# Side-chain edits in a nanobody against an FMN reductase-like protein

A proline at the start of a helix is the landmark of this site on an NADPH-dependent FMN reductase-like domain-containing protein from Bacteroidota. The same helix carries a glutamate, a glutamine and a nonpolar patch, and the site extends to a strand and to an arginine on another helix. The binder is a nanobody (VHH) of 119 residues. All structures and binding effects described here are computed, and none is measured.

Target sequence: MSEIYTIVSGTNRPGSNTEKVARHYQQVLKSKNITPNFISLEGWKYVDKTPEFVQLESDMLVPATKFIFICPEYNGSIPGVLKLMFDISDYKKVWWGKKALLTGVATGRGGNLRGLEHLTSILHYLRVVVHPNKLPISLVHNLMHGSGDFHDAGTVKAIEMQVEEFIQF

Starting nanobody: EVQLVESGGGLVQPGGSLTLSCAASGFDSSRNYRAWYRQAPGKKRELVAGISPSGKAYYMDSVKGRFTISRDNAKNSVYLQMNSLRAEDTAVYYCATLIPVEGELHKVWGQGTLVTVSS

Folding the sequences together gives this model.
């Protein structure tokens, strides 16, 4: 049975470090011959379950067997837009029985620990199995070129190992 | 090639009616969200109505009860019935859909059809 991967860049801010990190995960999966679905919440303004969201849900969320969430920490939690995506989705069709990998993105030293634990709690309520290797990337602006490519070899290696573990999960 | 072609725009008096049509080609649109947007001069493009693959409709508040979106999958088409038209409905109306390309949804637009509501 083939796994279907969906990457979620969990912020609505344009040009975010979160989306740059999410694109790196996309590249890592592609290098392993896995073409994931990619959802960016950039510019997301929906409060209601619109027909546009219904298509995103049916095309990118429902078919997924594994999710990769790249998430910043806003005010000690996940971004409101990411929580809203969970709240308007058909939770049984989308989340139940799925697996998730979590990576936190922060410019500060805290590394998104609170955001990652809040996200873990939400996903467990939704009956999603969260991979134990949750990767907090602190001081992310120091680890990437302006282009968004990582220059820190340690971070690249940690992501590679994390993704490889998740493929086997 | 994916294309959306709008038709049915024109000049109409306040209180009048128009039906807009949007034909899709280059793909089977039966599984796609279909929508109408509009853009008045000097304003941002805004969603007017949308319809899911299953036929569930969504409307902006100012058009509820006056506009009806529908789809005909056999003709690969979507329609916007506009009744009780008002001057503020004057705009270029665009048909739109979402197409998955290499794992990512992209919005595709038609070229637009002008609706003018004027006495």
């Amino acid at each position: 049975m083939s796994e279907i991967y969906t990457i979620v860049s969990g912020t609505n801010r344009p040009g975010s470090n979160t989306e740059k990190v999410a694109r790196h995960y996309q590249q890592v999966l592609k290098s392993k011959n896995i073409t994931p679905n990619f959802i960016s919440l950039e510019g997301w303004k929906y409060v209601d379950k619109t027909p546009e969201f219904v298509q995103l849900e049916s095309d990118m969320l429902v078919p997924a067997t594994k999710f990769i969430f790249i998430c910043p920490e806003y005010n000690g939690s996940i971004p409101g837009v990411l929580k809203l995506m969970f709240d308007i989705s058909d939770y049984k069709k989308v989340w139940w029985g799925k697996k998730a990998l979590l990576t936190g993105v922060a410019t500060g030293r805290g590394g998104n620990l609170r955001g990652l634990e809040h996200l873990t709690s939400i996903l467990h309520y939704l009956r999603v199995v969260v991979h134990p290797n949750k990767l907090p990337i602190s001081l992310v602006h120091n680890l990437m070129h302006g282009s968004g490519d990582f220059h820190d070899a340690g971070t690249v290696k940690a992501i590679e190992m994390q993704v490889e573990e998740f493929i086997q999960f | 090639e994916v294309q959306l072609v709008e038709s049915g725009g024109g000049l109409v008096q306040p209180g009048g009616s128009l039906t807009l049509s949007c034909a899709a080609s280059g793909f089977d649109s039966s599984r796609n969200y279909r929508a109408w947007y509009r853009q008045a001069p000097g304003k941002k493009r805004e969603l007017v109505a949308g319809i899911s693959p299953s036929g569930k409709a969504y409307y902006m508040d100012s058009v509820k009860g006056r506009f009806t979106i529908s789809r005909d999958n056999a003709k690969n088409s979507v329609y916007l019935q506009m009744n009780s038209l008002r001057a503020e409905d004057t705009a270029v109306y665009y048909c739109a859909t979402l197409i998955p390309v290499e794992g990512e949804l992209h919005k595709v637009w038609g070229q637009g059809t002008l609706v003018t509501v004027s006495s």

Numbering runs sequentially along each chain and follows no antibody scheme. At the start, the nanobody's Tyr33 in CDR1 and Ser52 and Tyr58 in CDR2 gather around target Pro51. Tyr33 and the CDR3 residue Leu98 both lie against target Glu52 and Gln55. Further along CDR3, Gly103 pairs its backbone with that of target Phe38, Glu104 forms a salt bridge with target Arg23, and Leu105 rests on target Leu56 and Met60. Each mutant is made from, and compared with, the best design so far, called the incumbent.

Mutant 1. Ser52→Thr/Pro100→Lys outperforms the starting design in silico. In CDR2, threonine sits against target Pro51 as serine does. In CDR3, Pro100 only grazes the target, whereas the long lysine lies along target Met60 and hydrogen-bonds to Asn37 and the backbone of Asp59. These contacts offer a plausible explanation, but neither edit is tested alone. Both are carried forward.

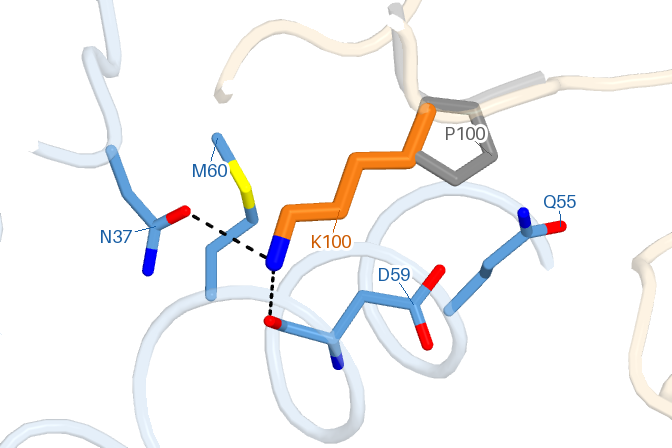
Pro100→Lys near target Asn37, Gln55, Asp59 and Met60, with the old side chain in gray, the new one in orange and target residues in blue. The close-ups each come from a single predicted structure, whose polar contacts are dashed; the text counts only contacts that most of the models share.

Mutant 2. Asn32→Thr leaves the modelled interface about as good as before. This CDR1 position only brushes target Gln55 with either side chain, so exchanging one small, neutral polar group for another probably has little to disturb. The incumbent keeps Asn32.

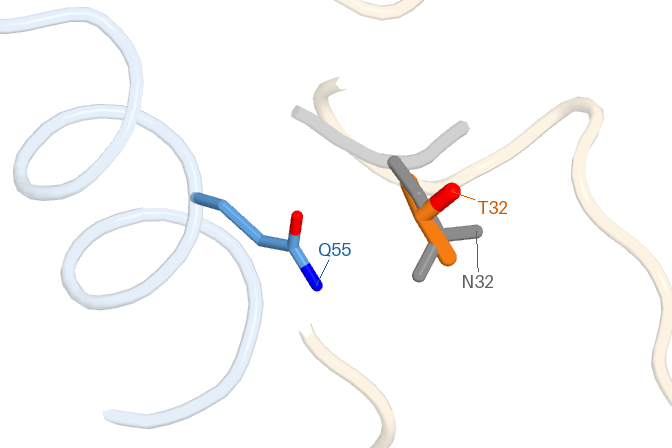
Asn32→Thr beside target Gln55.

Mutant 3. With Leu98→His, the design runs level with the incumbent in silico. Histidine keeps the backbone hydrogen bond to target Gln55 and adds a hydrogen bond to Glu52, but gives up leucine's packing against Gln55. Elsewhere, nanobody Thr52 reaches target Val54. The gains and the loss may roughly cancel, and Leu98 stays.

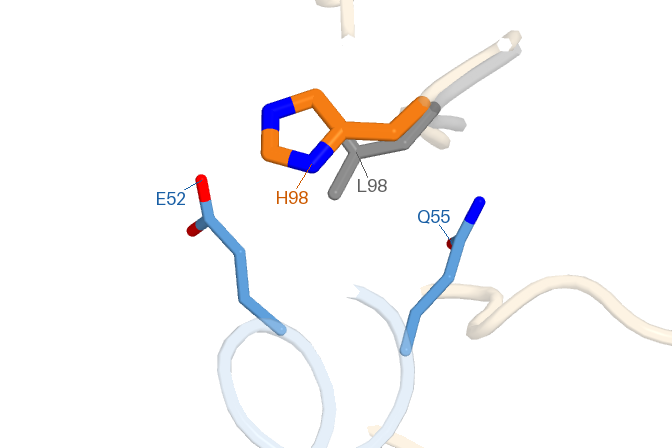
Leu98→His with target Glu52 and Gln55.

Mutant 4. Leu98→Lys/Glu104→His performs much like the incumbent in silico. Lys98 gains a salt bridge with target Glu52 and loses the packing against Gln55. His104 retains glutamate's hydrogen bond to target Gln26 and its contact with Phe38, but lacks the salt bridge with Arg23. Nanobody Thr52 again meets target Val54. One ion pair may be compensating for the other, though the paired edits leave that open. Neither is kept.

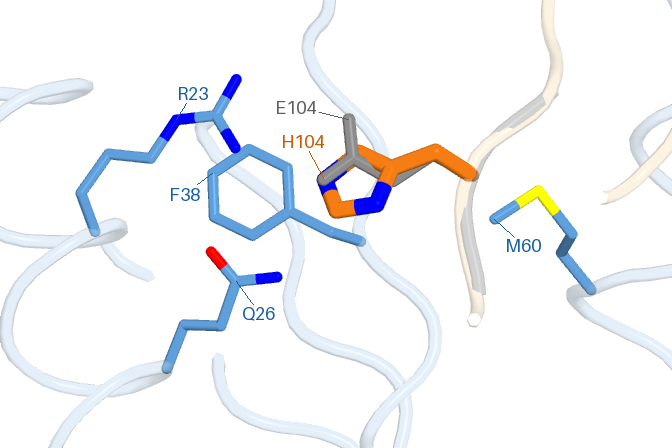
Glu104→His among target Arg23, Gln26, Phe38 and Met60.

Mutant 5. Under Asn32→Tyr/Tyr33→Lys, the modelled interface deteriorates sharply. Position 32 stays at the fringe of target Gln55. At position 33, tyrosine's packing against target Pro51, Glu52 and Gln55 disappears along with its backbone hydrogen bond to Gln55, and lysine offers only a hydrogen bond to the Pro51 backbone. The visible damage centres on position 33, although a cost from Tyr32 cannot be excluded. Both edits are dropped.

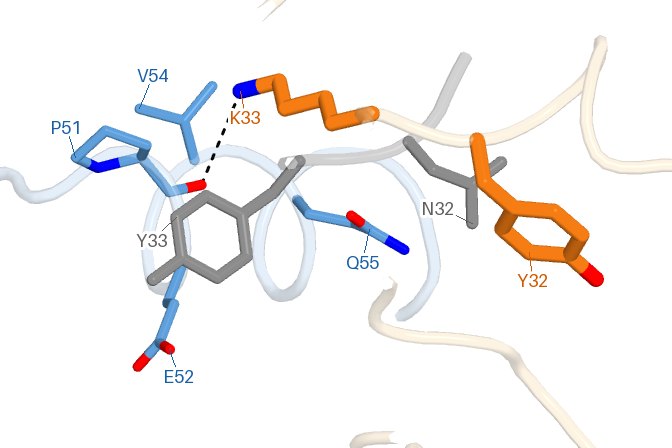
Asn32→Tyr/Tyr33→Lys facing target Pro51, Glu52, Val54 and Gln55.

Mutant 6. Pro53→Ala improves the modelled interface. Neither residue makes a lasting contact with the target from this CDR2 position, but the neighbouring Thr52 now settles against target Val54. Proline restricts the backbone, so alanine may let the loop sit more comfortably. The Val54 contact is unlikely to be the whole reason, since it also appears in mutants 3 and 4 without a net gain. Ala53 joins the incumbent.

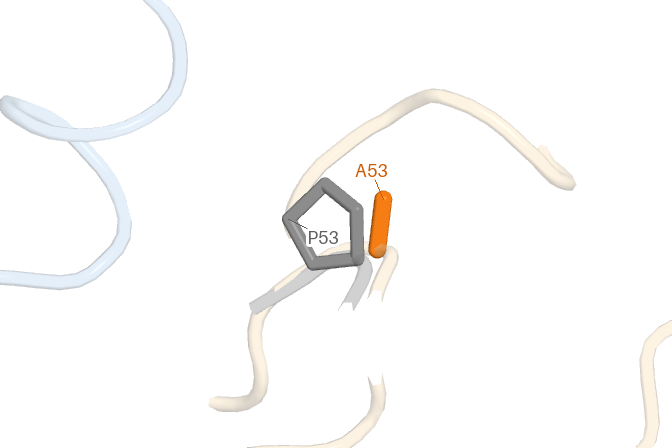
Pro53→Ala, with no target residue near enough to be drawn.

Mutant 7. Gly50→Asn/Leu98→Phe underperforms in silico by a wide margin. In CDR2, Asn50 presses against target Pro51, which glycine hardly reaches. Phe98 keeps the contact with target Glu52 and the backbone bond to Gln55 but no longer packs against Gln55, and nanobody Thr52 parts from target Val54. Both edits add bulk, which may unseat the loops, but their shares of the loss cannot be separated. The incumbent stands.

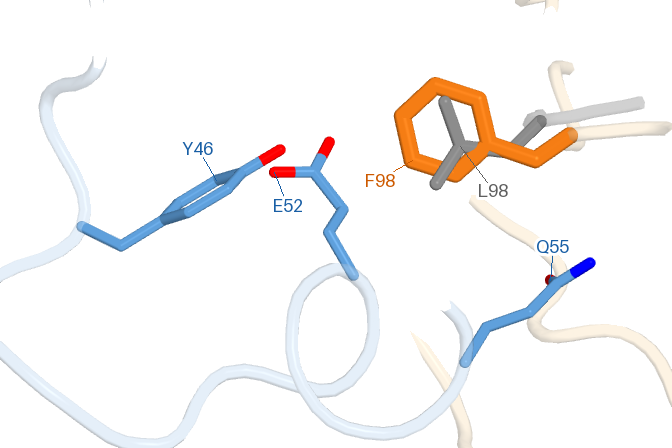
Leu98→Phe near target Tyr46, Glu52 and Gln55.

Mutant 8. Glu104→Lys makes the modelled interface deteriorate severely. Glutamate pairs with target Arg23, hydrogen-bonds to Gln26 and lies against Phe38. Lysine loses all of this and places its positive charge near that of Arg23. Repulsion on top of the lost contacts probably accounts for the size of the drop, and Glu104 is retained.

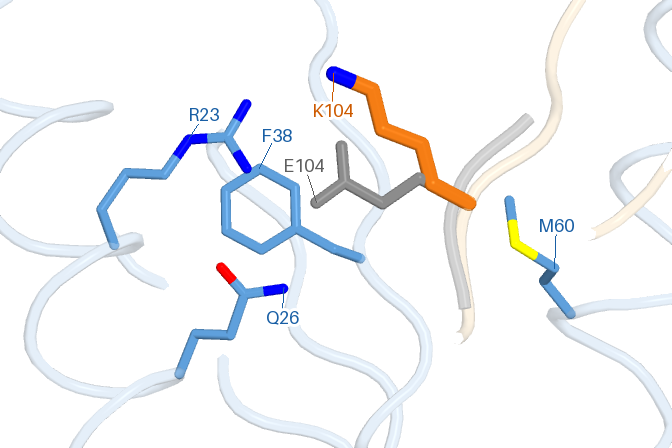
Glu104→Lys with target Arg23, Gln26, Phe38 and Met60.

Mutant 9. The Tyr33→Pro mutant greatly underperforms the incumbent in silico. Proline still touches target Pro51 and Gln55, but the Glu52 contact and the backbone hydrogen bond to Gln55 are gone. Its ring constrains the main chain and removes the amide hydrogen, and either effect could cost that bond. A new contact between nanobody Leu105 and target Gln55 does not make up the difference, so the edit is discarded.

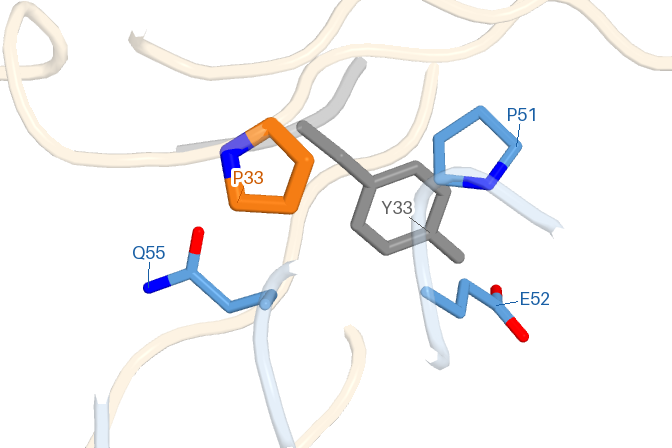
Tyr33→Pro against target Pro51, Glu52 and Gln55.

Mutant 10. With Leu105→Gln, the modelled interface deteriorates. Leucine spans target Leu56 and Met60, while glutamine reaches only Met60, suggesting that a polar amide suits this nonpolar patch poorly. Other nanobody residues are affected too: Thr52 leaves target Val54, and Leu98 loses its backbone hydrogen bond to target Gln55 as Arg31 gains one. Leu105 remains.

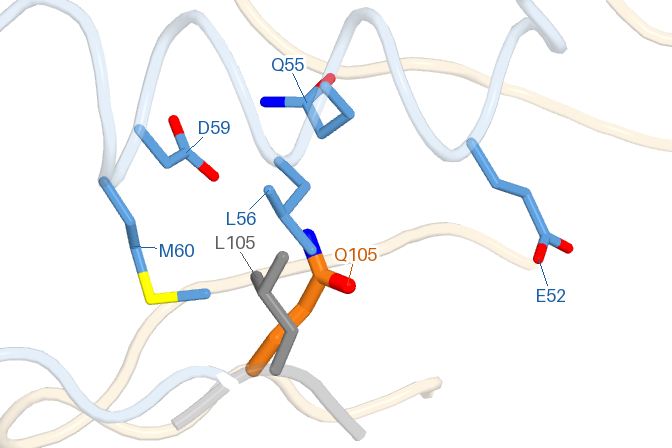
Leu105→Gln beside target Glu52, Gln55, Leu56, Asp59 and Met60.

Mutant 11. Glu102→Gln makes no appreciable difference in silico. This CDR3 glutamate merely skims target Pro36, and glutamine has no persistent partner. With no salt bridge to the target at stake, the charge here seems to matter little. The incumbent is unchanged.

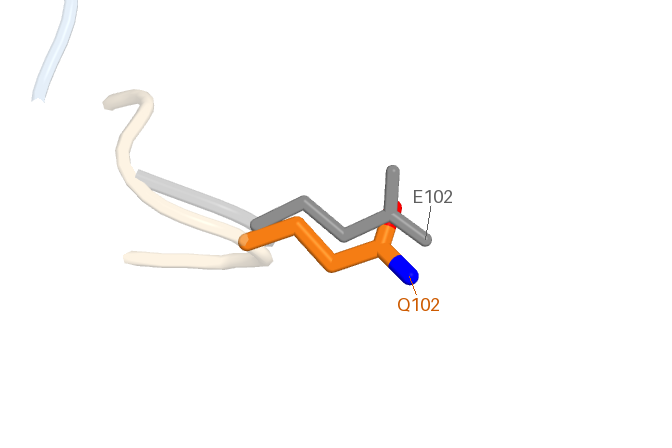
Glu102→Gln, with no target residue close enough to appear.

Mutant 12. Asn32→Asp underperforms in silico. In the current incumbent, Asn32 rests against target Gln55, and aspartate makes only glancing contact. That alone is a thin explanation, since threonine is tolerated with equally light contact in mutant 2. The added negative charge may be unwelcome near a target helix bearing Glu52 and Asp59, though no direct repulsion is seen. The edit is set aside.

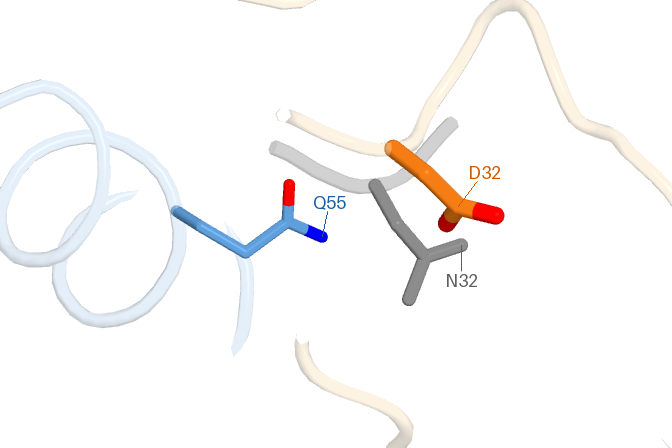
Asn32→Asp next to target Gln55.

Mutant 13. After Tyr58→His, the modelled interface holds steady. Either ring lies against target Pro51 from CDR2. Flat aromatic faces generally pack well with proline, and the smaller ring appears sufficient for that job. With no gain from the exchange, Tyr58 stays.

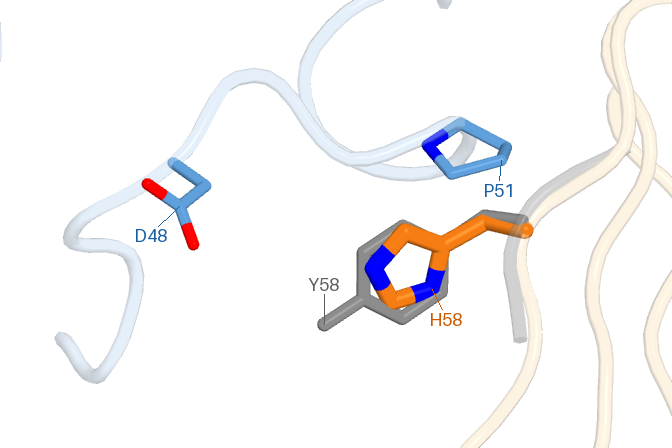
Tyr58→His near target Asp48 and Pro51.

Mutant 14. Glu104→Asp underperforms the incumbent in silico. The salt bridge with target Arg23 survives, but a side chain shorter by one methylene loses the Gln26 hydrogen bond and the Phe38 contact. Charge alone therefore seems insufficient. Histidine keeps those same Gln26 and Phe38 contacts in mutant 4, which also suggests that reach matters, although a second edit is present there. Glutamate is kept.

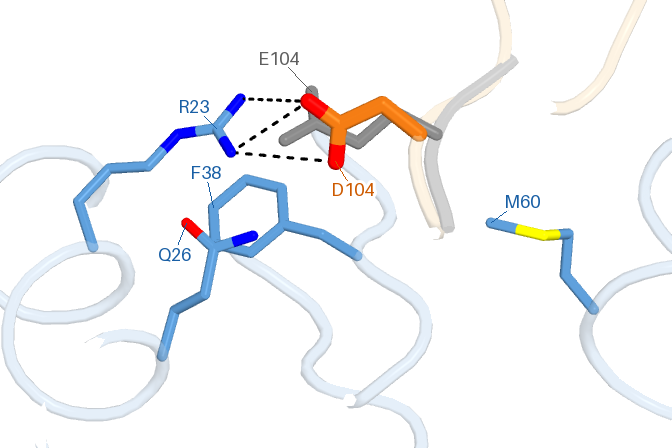
Glu104→Asp among target Arg23, Gln26, Phe38 and Met60.

Mutant 15. Leu105→Phe causes the modelled interface to deteriorate. The ring still covers target Leu56 and Met60 and extends to Gln55 and Asp59, while nanobody Leu98 loses its packing against target Gln55. Touching more of the target need not mean fitting it better: the larger group may crowd Leu98 or cover polar groups without offering them hydrogen bonds. The incumbent keeps its leucine.

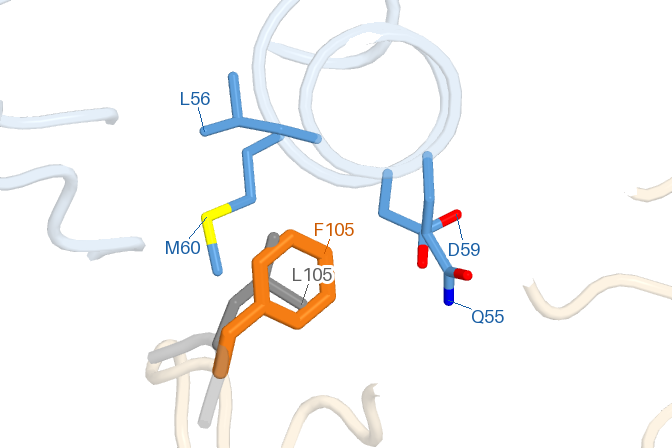
Leu105→Phe with target Gln55, Leu56, Asp59 and Met60.

Mutant 16. Tyr33→Ala outperforms the incumbent in silico. Alanine gives up packing against target Gln55 but preserves the backbone hydrogen bond to it and the contacts with Pro51 and Glu52. Elsewhere, the nanobody's framework residues Tyr37 and Leu47 meet target Glu52 and Thr50, respectively, and its Tyr58 hydrogen-bonds to target Asp48. Removing the bulky ring plausibly lets this face of the nanobody draw closer. Ala33 is carried forward.

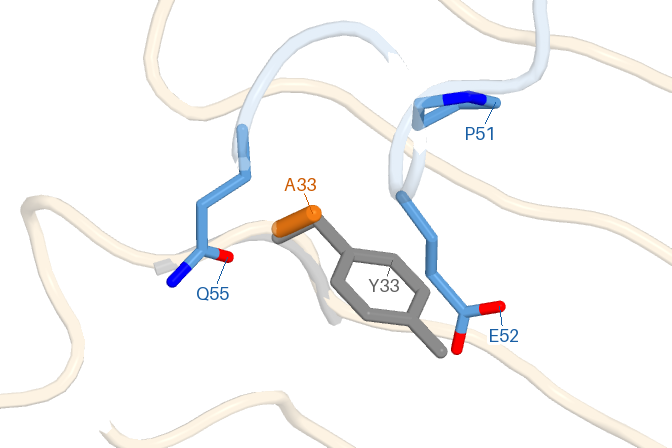
Tyr33→Ala facing target Pro51, Glu52 and Gln55.

Mutant 17. With Leu105→Lys, the design underperforms heavily in silico. Lysine touches target Leu56 but loses Met60, and the nanobody's Tyr37, Leu47 and Tyr58 lose their packing against target Glu52, Thr50 and Asp48, respectively. A charged group is costly to remove from water, and placing one at this nonpolar patch may disturb the seating of the whole binder. The edit is rejected.

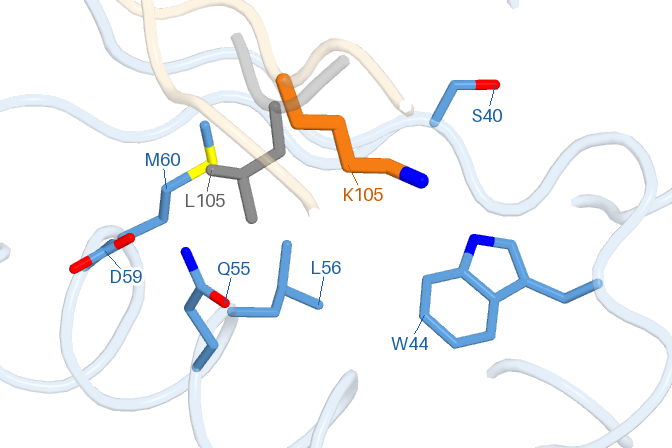
Leu105→Lys near target Ser40, Trp44, Gln55, Leu56, Asp59 and Met60.

Mutant 18. Ala33→Lys makes the modelled interface deteriorate steeply. Lysine keeps alanine's contacts and even adds a salt bridge with target Glu52. However, the nanobody's Tyr37, Leu47 and Thr52 come away from target Glu52, Thr50 and Val54, respectively. The long side chain may prop the surfaces apart, and since tyrosine is better tolerated, burying a charge probably adds to the cost. Ala33 stays.

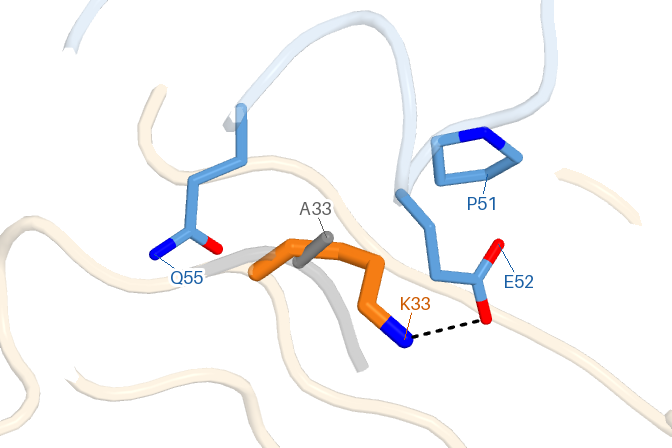
Ala33→Lys against target Pro51, Glu52 and Gln55.

The best design overall is mutant 16, which carries Tyr33→Ala/Ser52→Thr/Pro53→Ala/Pro100→Lys. It far outperforms the starting nanobody in silico, and its interface is predicted with confidence.

Final nanobody: EVQLVESGGGLVQPGGSLTLSCAASGFDSSRNARAWYRQAPGKKRELVAGITASGKAYYMDSVKGRFTISRDNAKNSVYLQMNSLRAEDTAVYYCATLIKVEGELHKVWGQGTLVTVSS

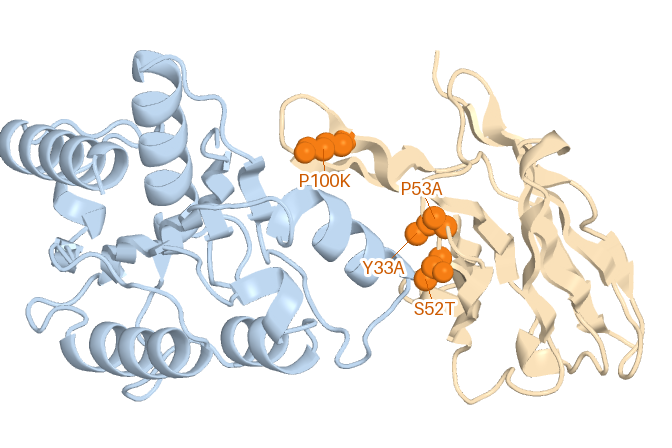
The whole final complex, with the target in pale blue, the nanobody in pale orange and the side chains that differ from the start as orange spheres.

Around target Pro51, the predictions favor a close fit. They prefer a small, uncharged alanine at nanobody position 33, with its backbone hydrogen bond to target Gln55 intact. Thr52 and an aromatic ring at 58 cover the target's proline, and alanine is preferred to proline at 53. Leu98 lies against target Glu52 and Gln55, and histidine does about as well there. In the final model, nanobody Tyr37 and Lys107 engage target Glu52 through a hydrogen bond and a salt bridge, while Leu47 rests on target Tyr46 and Thr50.

Along the rest of CDR3, the predictions favor a medium-sized nonpolar leucine at 105 for target Leu56 and Met60, and a glutamate at 104, which has the charge for target Arg23 and the reach for Gln26 and Phe38. The favored design also pairs the Gly103 backbone with target Phe38 and extends Lys100 toward target Asn37 and Asp59. The predictions disfavor lysine or proline at 33, aspartate at 32, lysine or a shortened acid at 104, polar, charged or bulkier replacements at 105, and added bulk at 50 and 98 together. A new salt bridge or a wider contact is not expected to strengthen binding if it costs the fit elsewhere.